Researcher: The site on bacterial TsaE, a tRNA threonylcarbamoyladenosine biosynthesis protein, mixes greasy side chains with acidic ones and exposed backbone. How can a minibinder cover it without stranding polar groups away from water?

The target is: MTTADPEETRALGRLFGELVAAGLVVLLNGDLGAGKTCFAQGVAGGLEVSSESPVTSPSYTLLNIHHGRLPFYHFDLYRLSQVDDLADLGYDEFAEGDGLTLVEWADRMTGALAASVAVSIDILAGQQRRFRFDALDDRGEKLLQQLARKCSCTDKPA

The starting binder is: MDRIEKLRLVIKQLKFQLNYAKLIIDDPDILEELKEEFDDIREEFAEYREDGSPDIYYRFREKLKKYFLKLISVMGDEEFRDSFLNLFKR

Structure prediction before any mutation:
Amino acid sequence: MTTADPEETRALGRLFGELVAAGLVVLLNGDLGAGKTCFAQGVAGGLEVSSESPVTSPSYTLLNIHHGRLPFYHFDLYRLSQVDDLADLGYDEFAEGDGLTLVEWADRMTGALAASVAVSIDILAGQQRRFRFDALDDRGEKLLQQLARKCSCTDKPA
Amino acid sequence: MDRIEKLRLVIKQLKFQLNYAKLIIDDPDILEELKEEFDDIREEFAEYREDGSPDIYYRFREKLKKYFLKLISVMGDEEFRDSFLNLFKR
Repeated sequence: MTTADPEETRALGRLFGELVAAGLVVLLNGDLGAGKTCFAQGVAGGLEVSSESPVTSPSYTLLNIHHGRLPFYHFDLYRLSQVDDLADLGYDEFAEGDGLTLVEWADRMTGALAASVAVSIDILAGQQRRFRFDALDDRGEKLLQQLARKCSCTDKPA
Repeated sequence: MDRIEKLRLVIKQLKFQLNYAKLIIDDPDILEELKEEFDDIREEFAEYREDGSPDIYYRFREKLKKYFLKLISVMGDEEFRDSFLNLFKR
């Protein structure tokens, strides 16, 4: 999928956020400035998070919690390098819990994080971005099938 | 979202921030103080869940804000402050 500008990226995030259910874990991969936070802002919109609860990357806090129709656990793992540190932080309590867990910079960890969907963002020319959605379990597969139907798009790689 | 659920999320974030403080702060006296105060917060939350009165809610909410500000003084920045305060907005 390709988005032309930040508004389309937020719109894609919104469609995704409308489809998520409690207990889902989403990994969000991409370089600095790729649009991870813009996508996360869209997801928050789809979760009906209040506009008075601004969504910014939690680079220093590692976690920001928002609430809409379900809790939104927004992680940024840029400053962590070890999965054991994440366990010490109590990550499993969020990931196995009652909300959506969205994790930026998960690919910096030395171990794999269990997840339902991985979202990868590539920077193209100008403000264009390419989104790749990978299902990592059955819940992810169902969600991505629903997303494809809502976008009236099929994932047709060249 | 009701008051109990909102407070639960605030406490959940404070627990996460305390755990992060344990990873980055070397002063054991500060860490023990933060841990003891968080344990007190958990006990008071259990009391609030039993009673639920508005007076207990507002006093407890102020205690959570004080604890959050203490965590900022040790580790957080303006982003952390804004995220935490947004959990109280309606």

Modeller: Every structure and binding verdict here comes from computation, not experiment. Mutations are always in the binder, and the residues they contact are the target's.

Researcher: The first trial puts methionine in place of Phe16, phenylalanine in place of Leu23 and serine in place of Asn86. In helix 1, Phe16 nestles among target Leu62, Leu63, Phe75, Leu89 and Phe94, and Leu23 meets Leu89. Asn86, in helix 4, lies by Ser53 and Pro54. Tell me what this does to predicted affinity.

Modeller: Lowers it sharply. No reliable pose emerges. Losing the ring from that hydrophobic pocket may contribute, but no mutation is isolated.

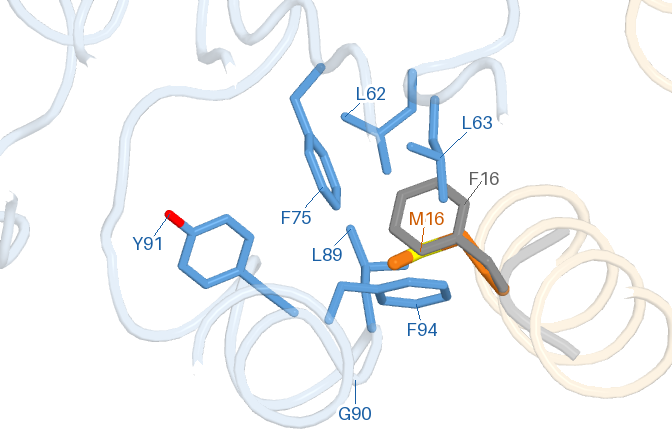
Methionine (orange) in place of Phe16 (gray), with target Leu62, Phe75 and Phe94 (blue). Dashes in these pictures mark polar contacts in a single prediction; the description keeps to bonds found in a majority of the models.

Researcher: Next come glycine in place of Phe16, lysine in place of Asn19 and valine in place of Leu87. Asn19 hydrogen-bonds to target Leu89's backbone, and Leu87 touches Ile65. Should I expect binding to stay intact, or change?

Modeller: Expect a change, much for the worse. The binder has no credible placement, plausibly because glycine leaves the pocket empty.

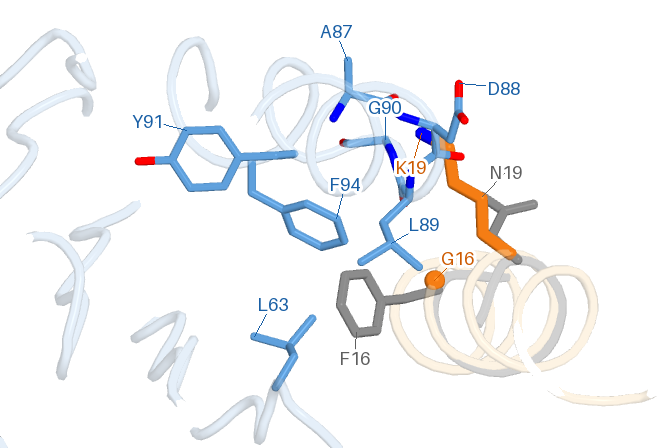
Glycine in place of Phe16 and lysine in place of Asn19, overlaid on the earlier pose near target Leu89 and Phe94.

Researcher: Take phenylalanine in place of Gln13, tryptophan in place of Phe16 and lysine in place of Glu79. Gln13 hydrogen-bonds to the target strand's backbone at Leu63 and Ile65, and loop residue Glu79 to Thr56. Would this improve our hit?

Modeller: No, it's predicted to be a lateral change, so the start stays. Trp16 fills the pocket and bonds to target Thr61's backbone, Lys79 bonds to Tyr60, and Phe13 merely rests against Ile65. The gains may offset the lost strand bonds.

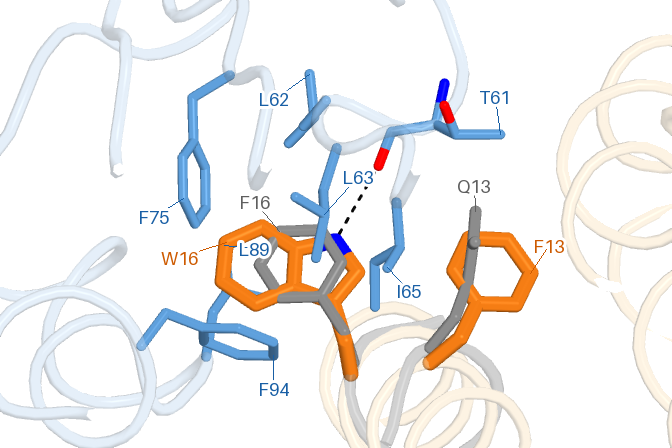
Tryptophan in place of Phe16 and phenylalanine in place of Gln13, with target Thr61, Ile65 and Phe75.

Researcher: Choose a label, beneficial, detrimental or neutral, for leucine in place of Gln13, glutamate in place of Gln17 and lysine in place of Glu79. Gln17 hydrogen-bonds to target Thr61's backbone.

Modeller: Detrimental, by prediction. Leu13 contacts Leu63 and Ile65, and Lys79 meets Tyr60, but Glu17 only grazes Thr61. Giving up both glutamines' backbone bonds is the likely cost.

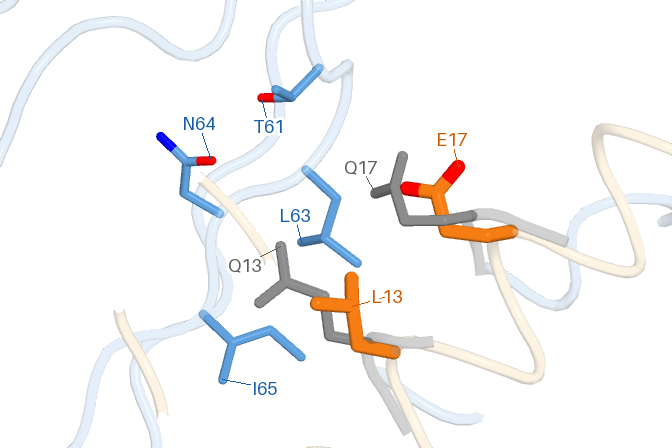
Leucine in place of Gln13 and glutamate in place of Gln17, with target Thr61, Leu63 and Ile65.

Researcher: Now methionine in place of Lys12 and arginine in place of Tyr20. Lys12 bonds to target Tyr73, touches Glu93 and Phe94, and salt-bridges Asp98. Tyr20 covers Leu62 and Leu89. Does this give better affinity than the running best?

Modeller: Yes, better predicted affinity, and both mutations carry forward. Met12 lies against Tyr73 and Phe94, while Arg20 keeps both leucines and adds Thr61. A flexible, uncharged chain may suit those aromatic rings, though either mutation could be responsible.

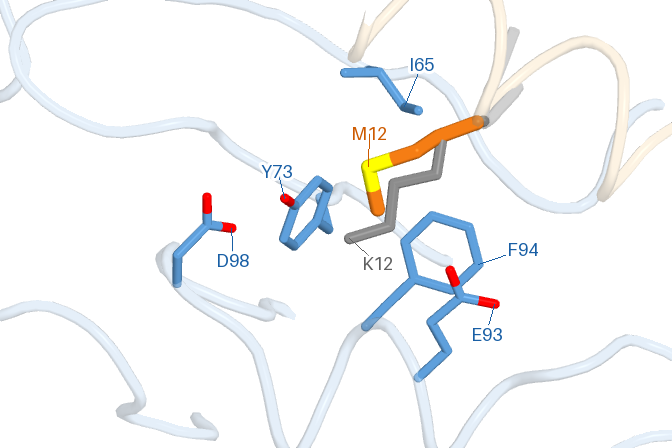
Methionine in place of Lys12, with target Tyr73, Phe94 and Asp98.

Researcher: Near the C-terminus, consider tyrosine in place of Asn86, leucine in place of Phe88 and asparagine in place of Arg90. Asn86 now just brushes target Pro54, Arg90 brushes Ser53, and Phe88 has no steady partner. Tell me what happens to predicted affinity.

Modeller: It rises, and all three are kept. Tyr86 hydrogen-bonds to target Ser50 and spreads over Glu52, Ser53 and Pro54. Asn90's backbone bonds to His67, while Leu88 stays unengaged. Fuller coverage of the target loop probably helps.

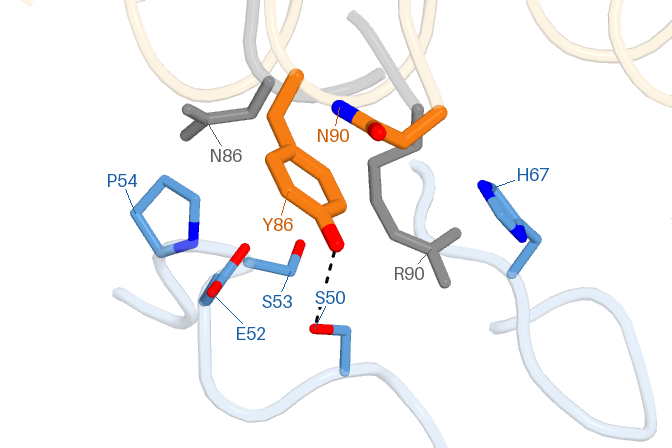
Tyrosine in place of Asn86 and asparagine in place of Arg90, with target Ser50, Pro54 and His67.

Researcher: Next are valine in place of Arg3, lysine in place of Tyr58 in helix 3, and proline in place of Arg81 in a loop. None of the originals steadily touches the target. Should I expect binding to stay intact, or change?

Modeller: Expect a change for the better, and all three join the running best. Pro81 meets target Thr61, and binder Lys6 and Leu9 gain contact with His67, though Tyr86 loses its hydrogen bond. Proline may stiffen the loop, but the contacts don't settle the cause.

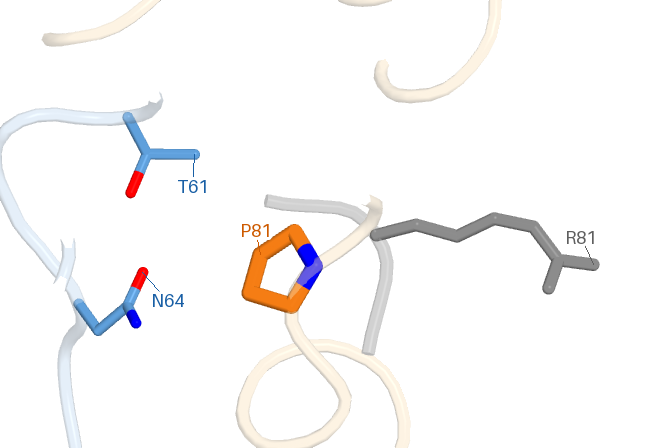
Proline in place of Arg81, with target Thr61 and Asn64 and the old binder overlaid on the new pose.

Researcher: Consider arginine in place of Lys6, methionine in place of Phe16 and glycine in place of Ser83. Lys6 touches target His67, Phe16 occupies the pocket, and Ser83 skims the loop and strand. Would this swap improve our hit?

Modeller: No, a predicted setback. Arg6 loses His67, and Met16 stays in the pocket but misses Leu62. Methionine may fill it less well than a ring, and glycine may loosen helix 4.

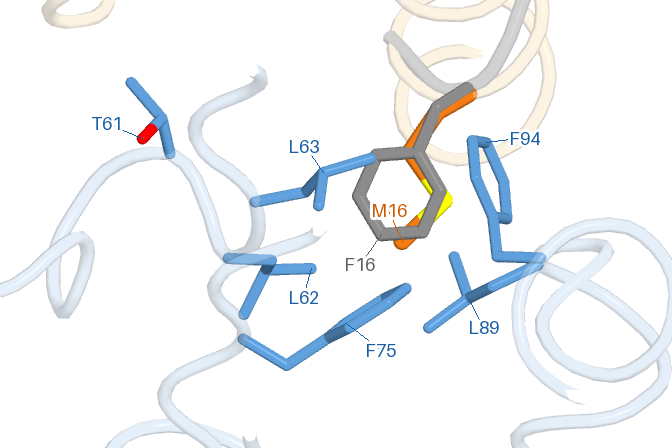
Methionine in place of Phe16, with target Leu62, Leu63 and Phe75.

Researcher: Choose a label for lysine in place of Glu5, asparagine in place of Gln13 and asparagine in place of Asp77. Glu5 sits near the like charge of target Asp98, Gln13 bonds to the strand, and Asp77 touches Tyr60.

Modeller: Strongly detrimental in the prediction, although Lys5 salt-bridges Asp98 and bonds to Tyr73. Asn13 loses the strand bonds, presumably because it is one carbon shorter, and Asn77 leaves Tyr60.

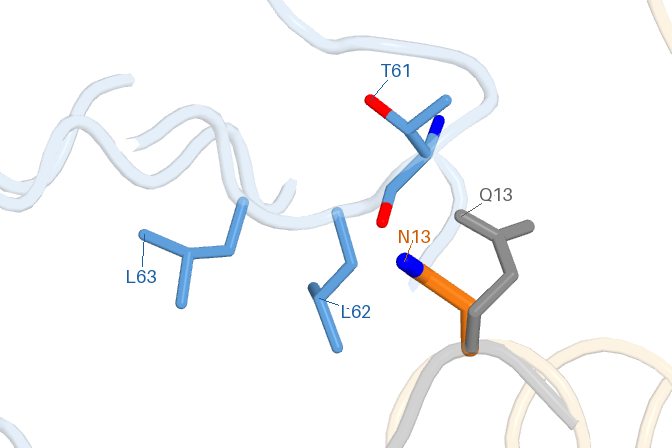
Asparagine in place of Gln13, with target Thr61 and Leu63 and the old binder overlaid on the new pose.

Researcher: Now leucine in place of Glu5, asparagine in place of Asp77 and alanine in place of Tyr86, which covers target Ser50, Glu52 and Ser53. Does affinity beat the running best's?

Modeller: No, modelled affinity is far poorer. The binder sits differently, with Leu5 against Ile65 and Phe94, while Asn77 and Ala86 hold nothing steadily. Losing those outlying contacts may permit the shift.

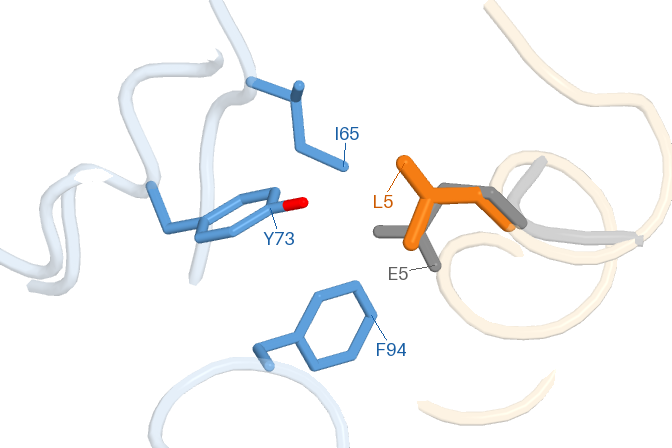
Leucine in place of Glu5, with target Ile65 and Phe94 and the old binder overlaid on the new pose.

Researcher: Take histidine in place of Met12, serine in place of Gln17 and valine in place of Leu87. Met12 touches target Tyr73 and Phe94, Gln17 bonds to Thr61, and Leu87 meets Ile65. Tell me what this does to predicted affinity.

Modeller: Lowers it greatly. His12 keeps both rings and bonds to Glu93, but Ser17 and Val87 lose their partners, probably for lack of reach.

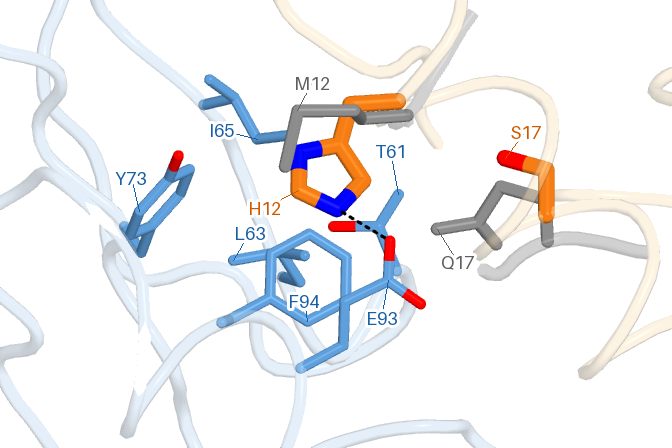
Histidine in place of Met12 and serine in place of Gln17, with target Thr61, Tyr73 and Glu93.

Researcher: Next come isoleucine in place of Leu9, phenylalanine in place of Ile72 and serine in place of Asp82. Leu9 contacts target Ile65, His67 and Pro71, Ile72 grazes Thr61, and Asp82 meets Pro54. Should I expect binding to stay intact?

Modeller: Expect a large change for the worse. Phe72 reaches Thr61, but Ile9 loses His67, Ser82 scarcely meets Pro54, and binder Gln13 drops its bond to Ile65. Isoleucine's branching near the backbone may disturb how helix 1 sits.

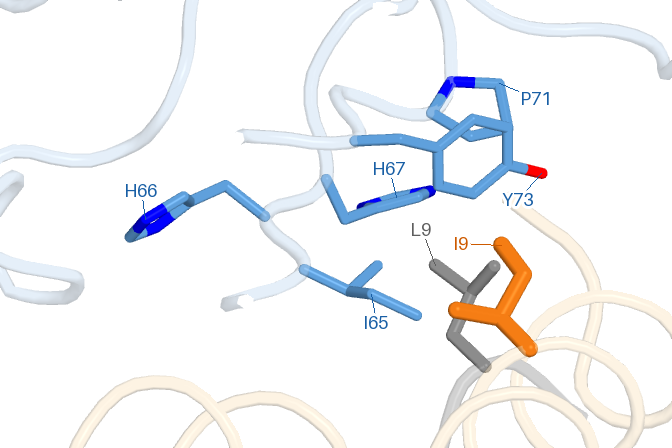
Isoleucine in place of Leu9, with target Ile65, His67 and Pro71.

Researcher: Consider leucine in place of Gln13, phenylalanine in place of Leu23 and serine in place of Tyr86. Gln13 and Tyr86 hold the target's strand and loop, while Leu23 touches Asp85, Asp88 and Leu89. Would this improve our hit?

Modeller: No, a major predicted setback. Leu13 cannot make the strand bonds, Phe23 loses Asp85, and Ser86 retains only Ser53. These losses may add up.

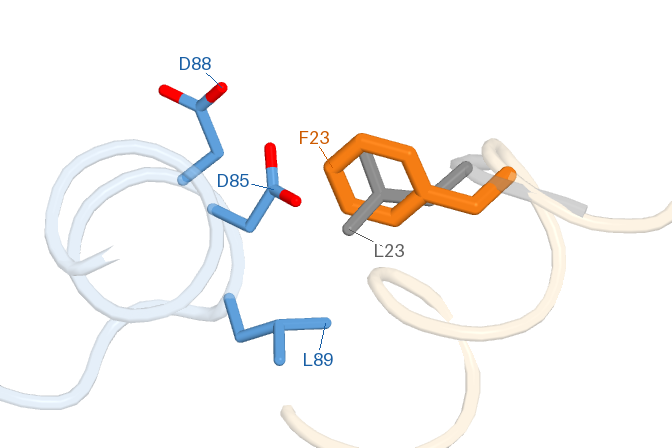
Phenylalanine in place of Leu23, with target Asp85, Asp88 and Leu89.

Researcher: Choose a label for serine in place of Phe16 in the pocket, phenylalanine in place of Leu23, and valine in place of Pro81, which rests on target Thr61.

Modeller: Predicted to be severely detrimental. Without a dependable pose there are no contacts to read, but small, polar serine seems ill suited to a greasy pocket.

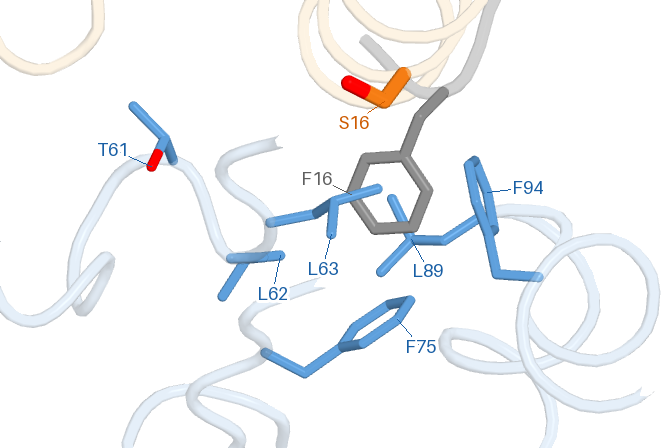
Serine in place of Phe16, with target Leu63, Phe75 and Phe94.

Researcher: Now serine in place of Asp2, glutamate in place of Phe16 and tyrosine in place of Arg20. Asp2 skims target His67, while Arg20 bonds to Tyr60's backbone and touches Thr61, Leu62 and Leu89. Is affinity better than the running best's?

Modeller: No, computed affinity is much poorer. The binder's placement is uncertain. Burying a carboxylate in the pocket is a plausible culprit.

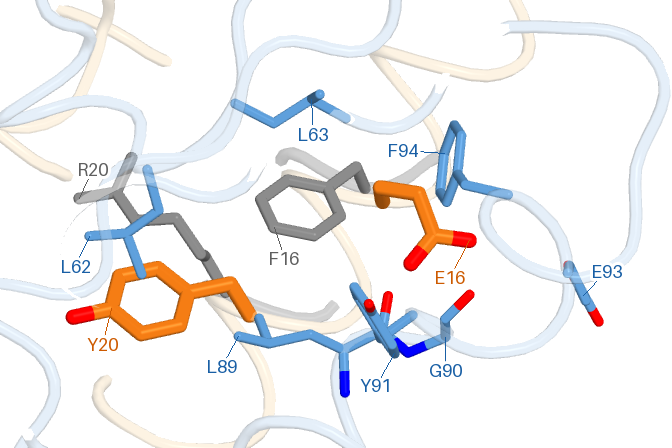
Glutamate in place of Phe16 and tyrosine in place of Arg20, overlaid on the earlier pose near target Leu62, Leu89 and Phe94.

Researcher: Take alanine in place of Glu5, leucine in place of Phe16 and leucine in place of Asp82. The originals face target Asp98, the pocket and Pro54, respectively. Tell me what this does to predicted affinity.

Modeller: Lowers it steeply. In an altered pose, Leu16 keeps only Leu62, Ala5 brushes Ile65 and Phe94, and Leu82 has no steady partner. Hydrophobicity alone may not satisfy the pocket.

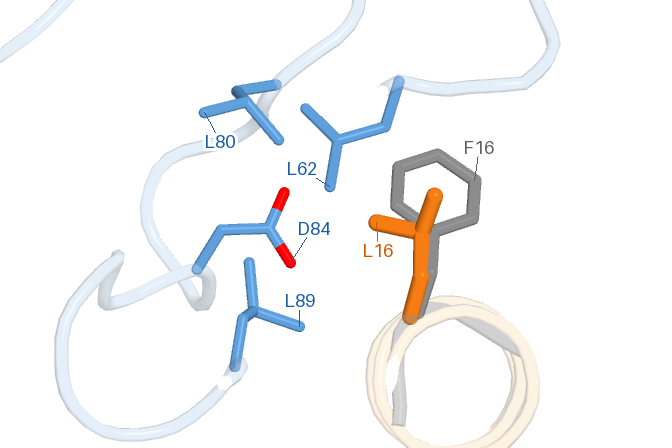
Leucine in place of Phe16, with target Leu62 and Leu89 and the old binder overlaid on the new pose.

Researcher: Which design is best overall?

Modeller: The seventh trial's, predicted to be far better than the start. It carries Val3, Met12, Arg20, Lys58, Pro81, Tyr86, Leu88 and Asn90.

Its sequence is: MDVIEKLRLVIMQLKFQLNRAKLIIDDPDILEELKEEFDDIREEFAEYREDGSPDIYKRFREKLKKYFLKLISVMGDEEFPDSFLYLLKN

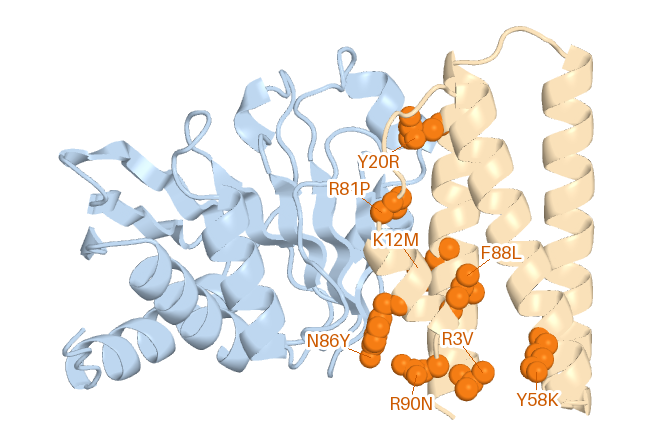
The final complex, with the target pale blue, the binder pale orange and side chains that differ from the start as orange spheres.

Researcher: What does this target want from a binder?

Modeller: Since mutations come in groups, individual roles are inferred. The predictions favor a helix with an aromatic residue at binder position 16, set among target Leu62, Leu63, Phe75, Leu89 and Phe94. Around it, they favor nonpolar Leu9, Met12 and Leu23, with Gln13, Gln17, Asn19 and Arg20 hydrogen-bonding to target backbone. Further along the binder, Pro81 and Tyr86 cover target loops, and Leu87 reaches the strand. The predictions disfavor variants with a nonaromatic residue at 16, shorter side chains at 13, 17, 86 or 87, or backbone hydrogen bonds surrendered without compensation.